A binder for this MaoC family dehydratase faced a mixed chemical problem. The site offered strand backbone for hydrogen bonding, but surrounded it with arginines, acidic residues and scattered nonpolar side chains, so neighbouring binder positions met very different partners. All structures and binding changes described here were computed, not measured in the laboratory.

Target sequence: MNPKLYWEDFPAGCARRIGPRRITAKEIVTFARQVDPQPFHVDAESAASFQFGGLIASGWHICALAMRMMCDDHILESAGLGSPGADSIRWKQPLRAEDTITVEATVLETRRSRSRPGVGILRWHWDVKNQHGRSIAELETTGMIRCRSTPENVP

Starting nanobody sequence: QVQLVESGGGLAKPGGSLRLSCVATGTISDDNINGWYRQAPGKDRELVAEITDEGKTIYADSVKGRFTISRDDAKNAVYLQMSDLKSEDTAVYYCNILIRKSRTRYNSYWMYWGQGTRVTVSS

In silico complex, binder last:
């Protein structure tokens, strides 16, 4: 594996827009049956009786879609080391069949790891928007990526 | 990379006009999109208008007929002419530019943002 991107390639304020990506009813139901089979995620007829008025994607599906789009955009080309987690996830608006999503991702802050030489830390804000520009989900996540250079003599 | 500086904000009365300017410096390739966004206190940042390097425009419904986006490629500048201002137009206005990333599975852009310019509409 020869990554093309390292921690230094993502300064604070760096931002990306990725998409659009359309979602289908088949995708919504398929994901939900495996992961989050609440009635309004798996069965359009049942869903009509809930506050959403029809089939909507699982919030976890929205996260999975955003993650895949980030992967396709840059993560698979980067010296990634995974993530310790997300600081927050907020689901704001429903995502419905035939909607599109766009991810707008911004690096909020960067730092070198104090305990792990050669590791860089990135805090991201992901704003997942629909075709009308309305935010359907927001995430704040932390990623770890190798640095191109390691400060010498770090205790 | 690309830096953006907004100007032209300030105080206006209802029904008044303001013209926002945003000048970009740095390397700007073809196939880019300029935009104006705004954020009122306690609210999410929202699109106001976008214009492509081919001149195609998109406006938020709330500003159609009142605001006009334009660009001057010789000056690397984008403008927002605001007319018939209303109190709900009060916000910090940000310009941005989206510059095409190399080909990916999706359309992908580097996004660069200005620092914002405040517009206040009050009697």
């Amino acid at each position: 594996m020869n990554p093309k991107l390292y921690w230094e390639d993502f300064p604070a304020g760096c931002a990306r827009r990725i998409g659009p990506r359309r979602i289908t009813a088949k995708e919504i139901v398929t994901f939900a049956r495996q992961v989050d089979p609440q009635p309004f995620h798996v069965d359009a007829e049942s869903a009509a009786s809930f506050q959403f008025g029809g089939l909507i994607a699982s919030g976890w599906h929205i996260c999975a879609l955003a993650m895949r789009m980030m992967c396709d955009d840059h993560i698979l080309e980067s010296a990634g080391l995974g993530s310790p987690g997300a600081d927050s996830i907020r689901w704001k608006q429903p995502l419905r069949a035939e909607d599109t999503i766009t991810v707008e991702a911004t690096v909020l802050e960067t730092r070198r790891s104090r305990s792990r030489p050669g590791v860089g830390i990135l805090r991201w804000h992901w704003d997942v928007k629909n075709q009308h520009g309305r935010s359907i989900a927001e995430l704040e996540t932390t990623g770890m990526i190798r640095c191109r250079s390691t400060p010498e003599n770090v205790p | 990379q690309v830096q953006l500086v907004e100007s032209g904000g300030g105080l206006a009365k209802p029904g008044g006009s303001l013209r926002l300017s945003c000048v970009a410096t740095g390397t700007i390739s073809d196939d880019n999109i300029n935009g104006w966004y705004r954020q009122a206190p306690g609210k999410d940042r929202e699109l106001v208008a976008e214009i492509t390097d081919e001149g195609k425009t998109i406006y938020a419904d709330s500003v159609k007929g009142r605001f006009t986006i334009s660009r001057d490629d010789a000056k690397n500048a984008v403008y927002l002419q605001m007319s018939d201002l209303k109190s709900e137009d009060t916000a910090v206005y940000y310009c941005n530019i989206l510059i095409r990333k190399s080909r990916t599975r999706y359309n992908s852009y580097w996004m660069y943002w200005g620092q914002g310019t405040r517009v206040t509409v009050s009697s």

Residues are numbered sequentially along each chain, not by an antibody scheme. At the start, the binder's CDR3 loop ran along a target strand, with N107, Y109 and M111 forming backbone hydrogen bonds to target G19, R17 and A15, respectively. Binder Y37, E50 and L98 also met target R17. All mutations lay in CDR3, and each trial was compared with the parent sequence, the best design up to that point.

Following T104R in trial 1, the complex showed improved predicted binding. The threonine had made no steady contact, whereas the longer, positively charged arginine formed a salt bridge with target E77. This new pairing probably explained the gain, and the variant became the parent sequence.

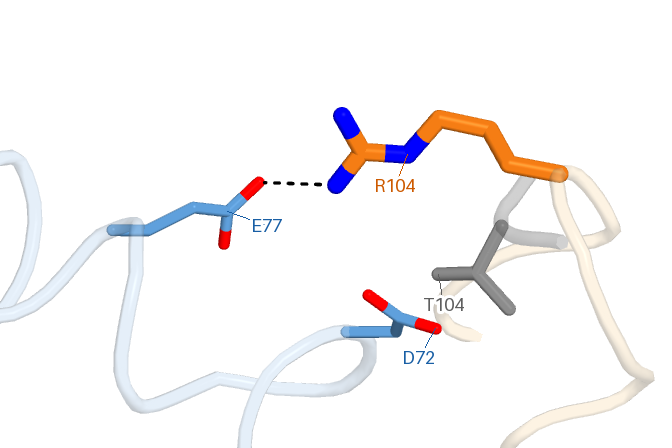
T104R near target D72 and E77, with the old side chain gray, the new one orange and target residues blue. Each close-up shows one of several predicted models, with close polar atoms joined by dashes; the text counts only contacts that most of the models share.

Introducing K101N and N107H in trial 2 lowered the predicted affinity. Binder K101 had formed a salt bridge with target E77, although it lay near the like charge of target R16, and neutral asparagine could not replace that bridge. The variant could not be placed reliably on the target, and neither mutation could be blamed alone.

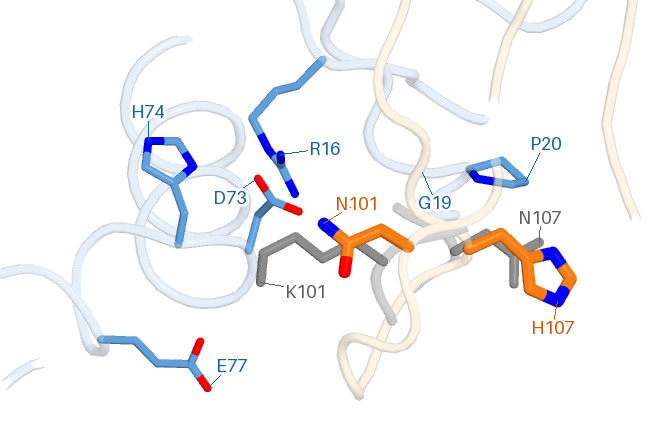
K101N and N107H with target R16, G19, D73 and E77.

Trial 3 evaluated N107F with Y109W, and this binder was predicted to bind far more weakly than the parent sequence. Both positions had paired with the target's backbone, at G19 and R17. Larger rings may have disturbed that pairing, but no dependable model of the complex emerged to show it.

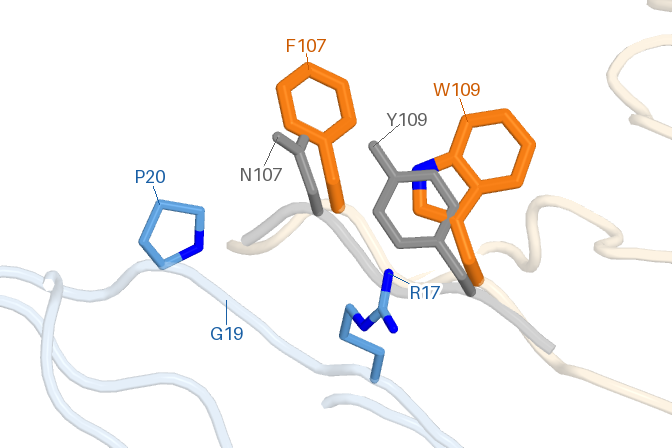
N107F and Y109W with target R17, G19 and P20.

Following L98D and N107V in trial 4, modelled binding was severely impaired. Binder L98 had rested against target R17, and N107 had bonded to target G19. An aspartate might seem a natural partner for arginine, yet this combination left the binding position uncertain and the cause unresolved.

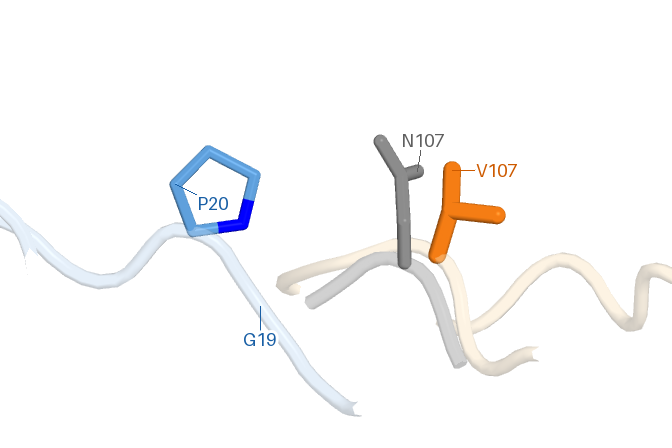
N107V beside target G19 and P20.

Introducing Y109P in trial 5 sharply lowered the predicted affinity. The tyrosine had lain against target R17 and hydrogen bonded to its backbone. Proline has no amide hydrogen to donate and fits poorly within a paired strand, which probably explained why no convincing complex formed in the model.

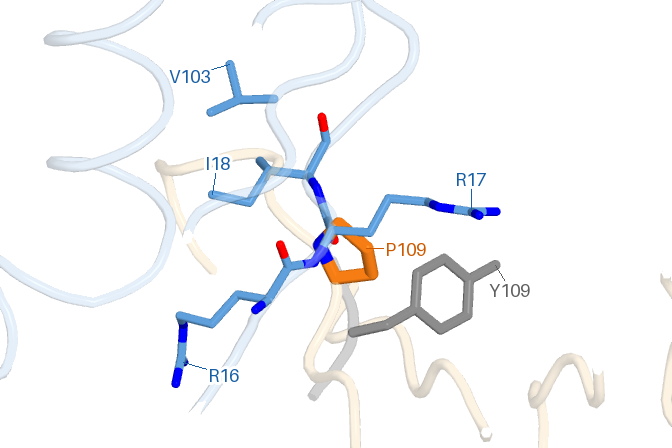
Y109P, laid onto the earlier design's pose, with target R16, R17 and I18.

Trial 6 evaluated N107P with Y109E, and the binder was predicted to bind more strongly. P107 kept the backbone bond to target G19, presumably through its carbonyl, and added packing against that glycine. E109 kept the backbone bond to target R17 and added a salt bridge, while binder Y37, E50 and L98 lost contact with that arginine. Binder Q1 also reached target E8 and D9. This trial could not divide the credit, and both mutations entered the parent sequence.

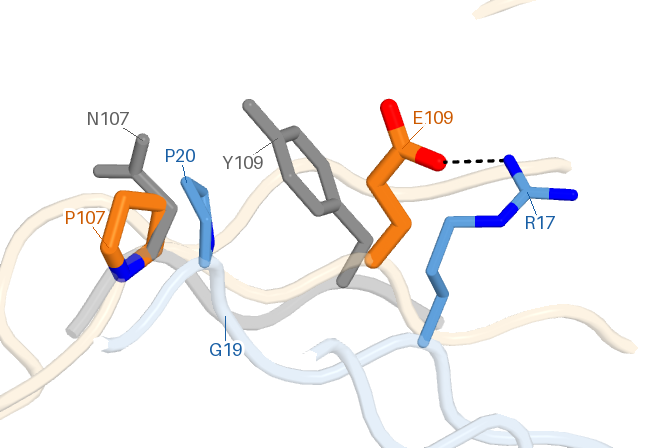
N107P and Y109E with target R17, G19 and P20.

Following R105G and Y106V in trial 7, predicted binding was impaired. Glycine gave up the salt bridge to target D72. The tyrosine had packed against target I18, R21, M69 and D72, whereas the smaller valine only grazed I18 and G19. A new bridge from binder R103 to target E77 apparently did not make up for these losses.

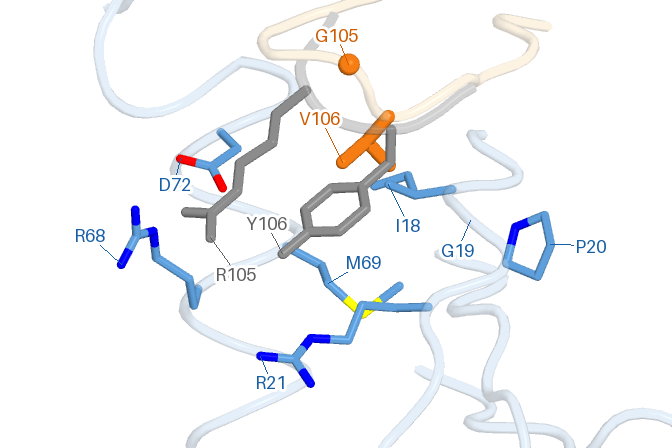
R105G and Y106V with target I18, R21, M69 and D72.

Introducing R104G and Y112H in trial 8 greatly lowered the expected affinity, leaving no reliable binding position. Glycine removed the side chain that reached target D73 and E77, while histidine offered a smaller, more polar ring where tyrosine had covered target P11 and C14. Either loss could have mattered.

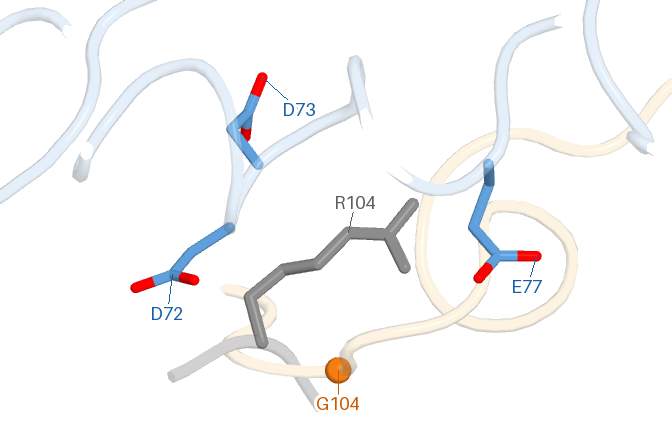
R104G near target D72, D73 and E77.

Trial 9 evaluated R105K with M111I, and this binder was predicted to bind more strongly. Lysine preserved the salt bridge to target D72 and remained near the like charge of target R68. Isoleucine retained the backbone bond to target A15 and added packing against it, while binder W110 gained contact with target L5. Better packing, perhaps aided by isoleucine's preference for strands, was a plausible reason, though neither mutation was tested alone. Both joined the parent sequence.

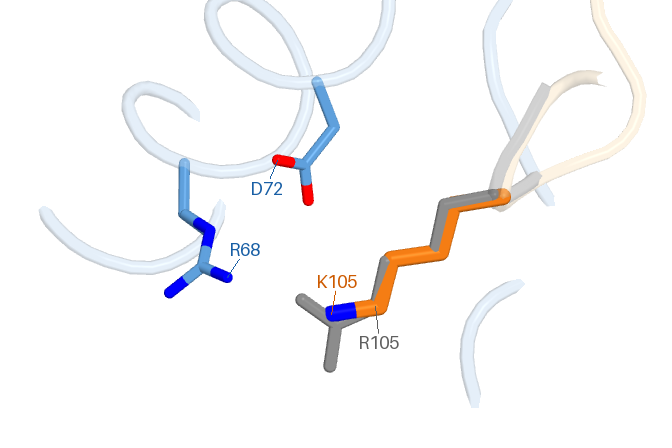
R105K beside target R68 and D72.

Following Y106R and P107E in trial 10, modelled binding was much weaker, and the binder's placement became uncertain. Charged side chains replaced the rings that had packed against target I18, M69 and G19. These nonpolar contacts probably suited charges poorly, and an arginine at 106 would also have faced target R21.

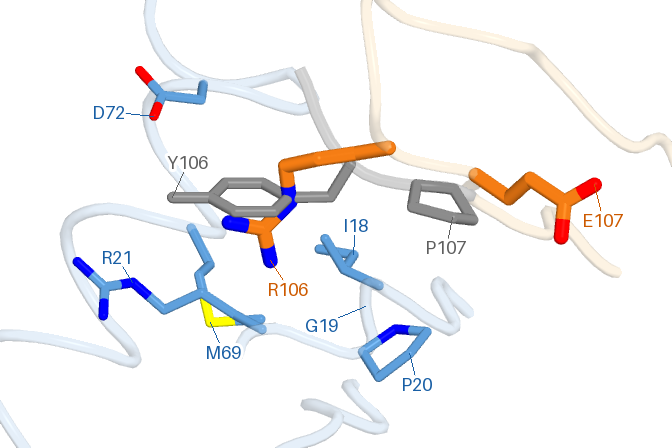
Y106R and P107E, laid onto the earlier design's pose, with target I18, G19, R21 and M69.

Introducing R104I and Y112E in trial 11 lowered the predicted affinity markedly. Isoleucine could not reproduce the arginine's salt bridges to target D73 and E77. Glutamate lacked the ring with which tyrosine had covered target P11 and C14 while hydrogen bonding to target R16. Without a trustworthy model of the complex, these explanations remained tentative.

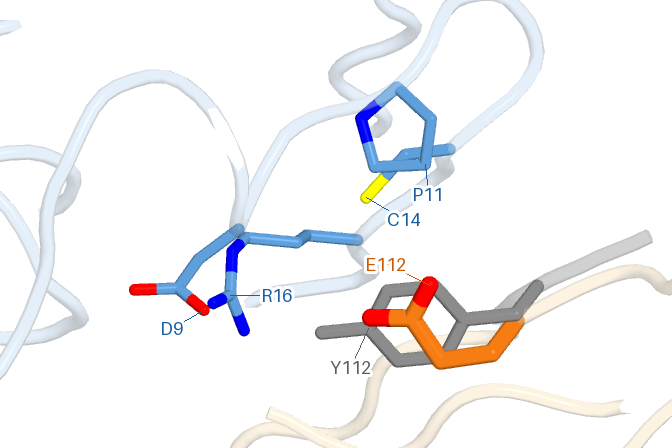
Y112E with target D9, P11, C14 and R16.

Trial 12 evaluated E109Y with W110R, and the binder was predicted to bind far more weakly. Tyrosine kept the backbone bond to target R17 but lost the salt bridge. The tryptophan had packed among target L5, R16, D73 and H74, whereas arginine merely brought a positive charge close to R16. Both changes plausibly contributed.

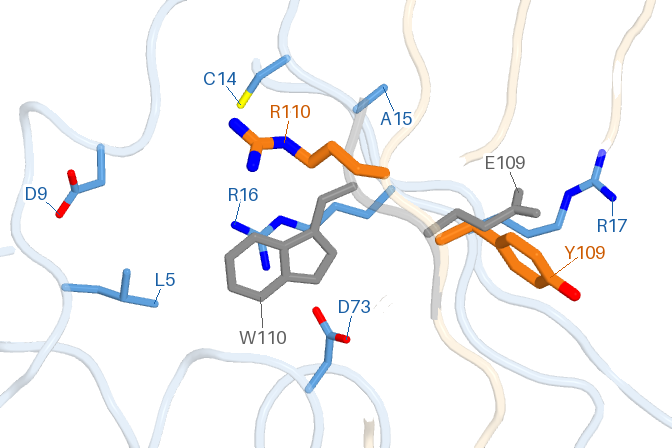
E109Y and W110R with target L5, R16, R17 and D73.

Following P107I and Y112V in trial 13, predicted binding was greatly impaired, and no well-defined complex resulted. Isoleucine lacked the backbone constraint of the proline beside target G19, and valine lacked the tyrosine's reach and its hydroxyl for bonding to target R16. Nonpolar character alone seemed insufficient for at least one of these positions.

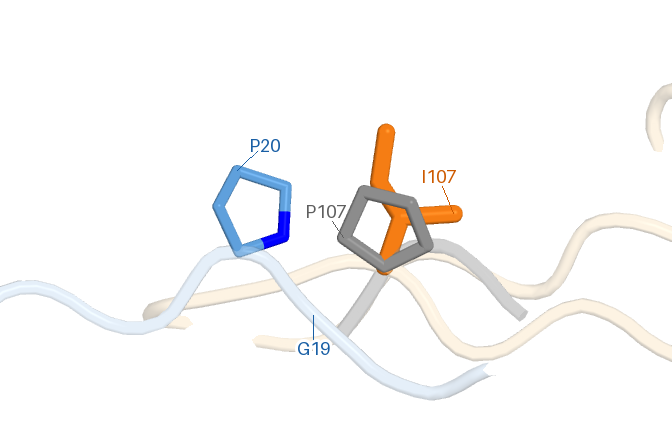
P107I beside target G19 and P20.

Introducing S108K and Y112F in trial 14 strongly lowered the expected affinity, again without a dependable placement. The small serine had hydrogen bonded to target D73, and lysine, despite its complementary charge, may have been too long. Phenylalanine kept the ring at 112 but had no hydroxyl for target R16. The two effects could not be separated.

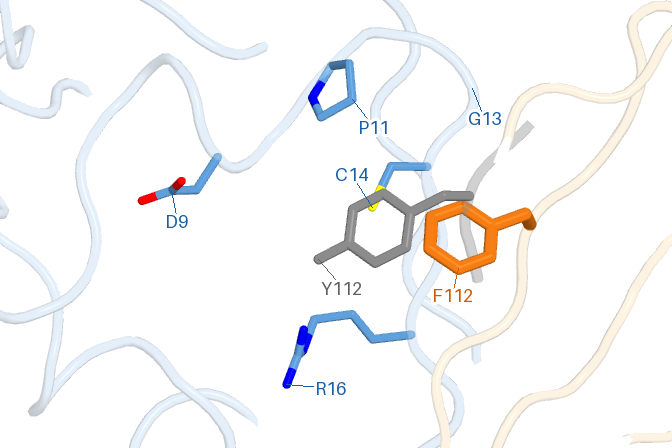
Y112F with target P11, C14 and R16.

Trial 15 evaluated Y106E with Y112T, and this binder was predicted to bind much more weakly. The mutations removed the aromatic rings covering target I18 and M69 on one side and target P11 and C14 on the other. Lost packing was a likely cause, although the modelled complex was too uncertain to confirm it.

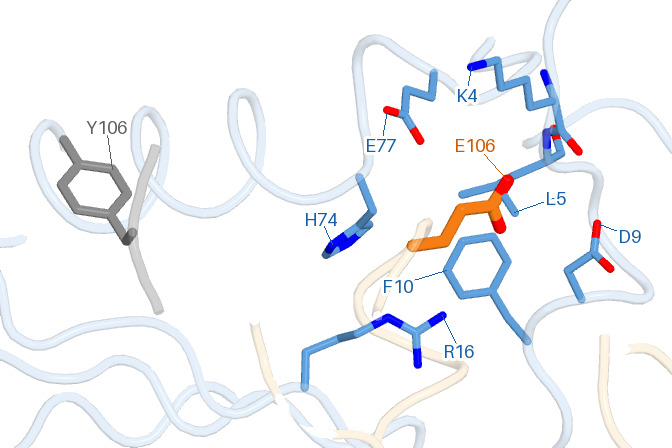
Y106E, laid onto the earlier design's pose, with target residues including L5, R16, H74 and E77.

Following E109Y alone in trial 16, predicted binding was severely impaired. The backbone bond to target R17 survived, but the salt bridge from position 109 did not. Binder E50 and L98 returned to that arginine, while binder Q1 lost its contacts with target E8 and D9. This single mutation showed the value of glutamate in this parent sequence, and suggested that R17 was better paired from position 109 than from E50.

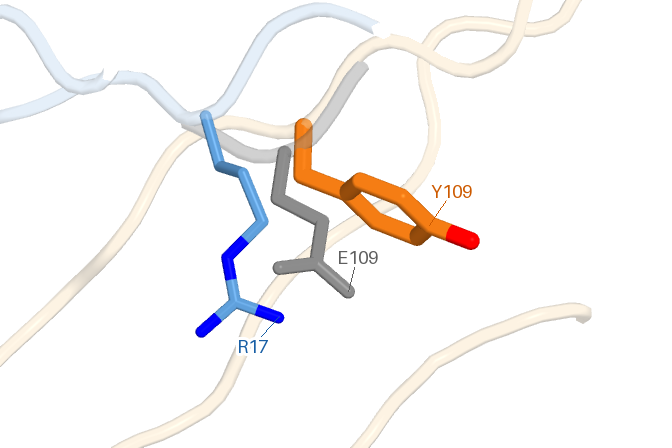
E109Y beside target R17.

Introducing Y106F and P107L in trial 17 lowered the predicted affinity. Phenylalanine still packed against target I18 and D72 and now touched G19, but it lost R21 and M69. Leucine kept the backbone bond to target G19 without the proline's packing, and binder R103 replaced R104 as the partner of target E77. Even these modest changes appeared to shift the loop into a poorer fit.

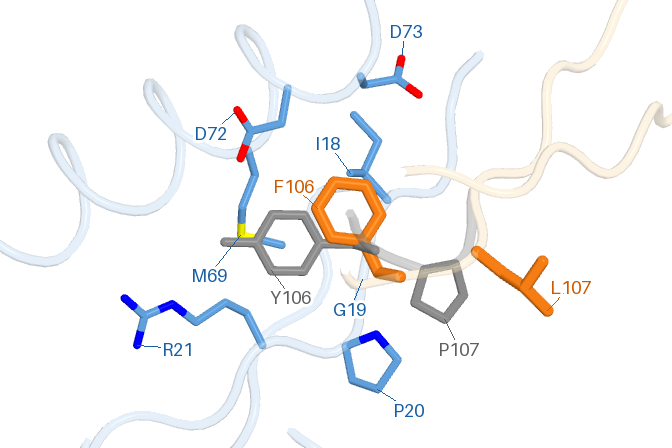
Y106F and P107L with target I18, G19, R21 and M69.

Trial 18 evaluated W110R alone, and the binder was predicted to bind far more weakly. Arginine formed a salt bridge with target D73, but lost the packing against target L5 and H74 and lay near the like charge of target R16. Binder Y112 also lost its hydrogen bond to R16. The new bridge apparently could not compensate for the broad indole ring.

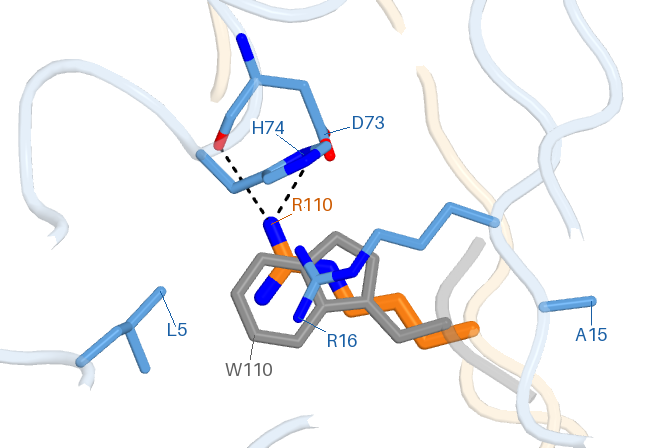
W110R with target L5, R16, D73 and H74.

The best design overall came from trial 9 and carried T104R, R105K, N107P, Y109E and M111I. It was predicted to bind far better than the starting nanobody, with moderate confidence in the modelled interface.

Final sequence: QVQLVESGGGLAKPGGSLRLSCVATGTISDDNINGWYRQAPGKDRELVAEITDEGKTIYADSVKGRFTISRDDAKNAVYLQMSDLKSEDTAVYYCNILIRKSRRKYPSEWIYWGQGTRVTVSS

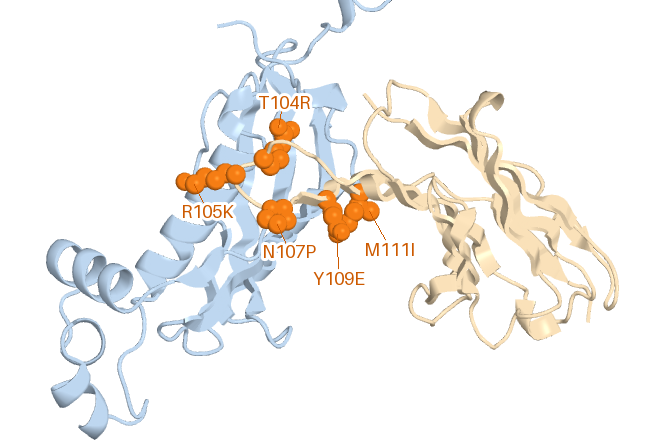
The final complex, with the target pale blue, the binder pale orange and side chains that differ from the start as orange spheres.

The predictions favored an interface carried by binder positions 104 to 112, with backbone pairing from 107, 109 and 111 to target G19, R17 and A15. The clearest preferences, each isolated by a single mutation, were arginine at 104 for the acidic patch around target E77, glutamate at 109 for target R17, and tryptophan at 110 among target L5, R16, D73 and H74. Paired mutations gave less direct support for lysine at 105 beside target D72, proline at 107, a small hydrogen-bonding serine at 108, isoleucine at 111, and tyrosines at 106 and 112 to cover nonpolar surface. The predictions disfavored proline at 109, removal of the charges at 104 and 109, and replacement of the aromatic rings at 106, 110 and 112 with smaller or charged side chains, even where a new salt bridge was available.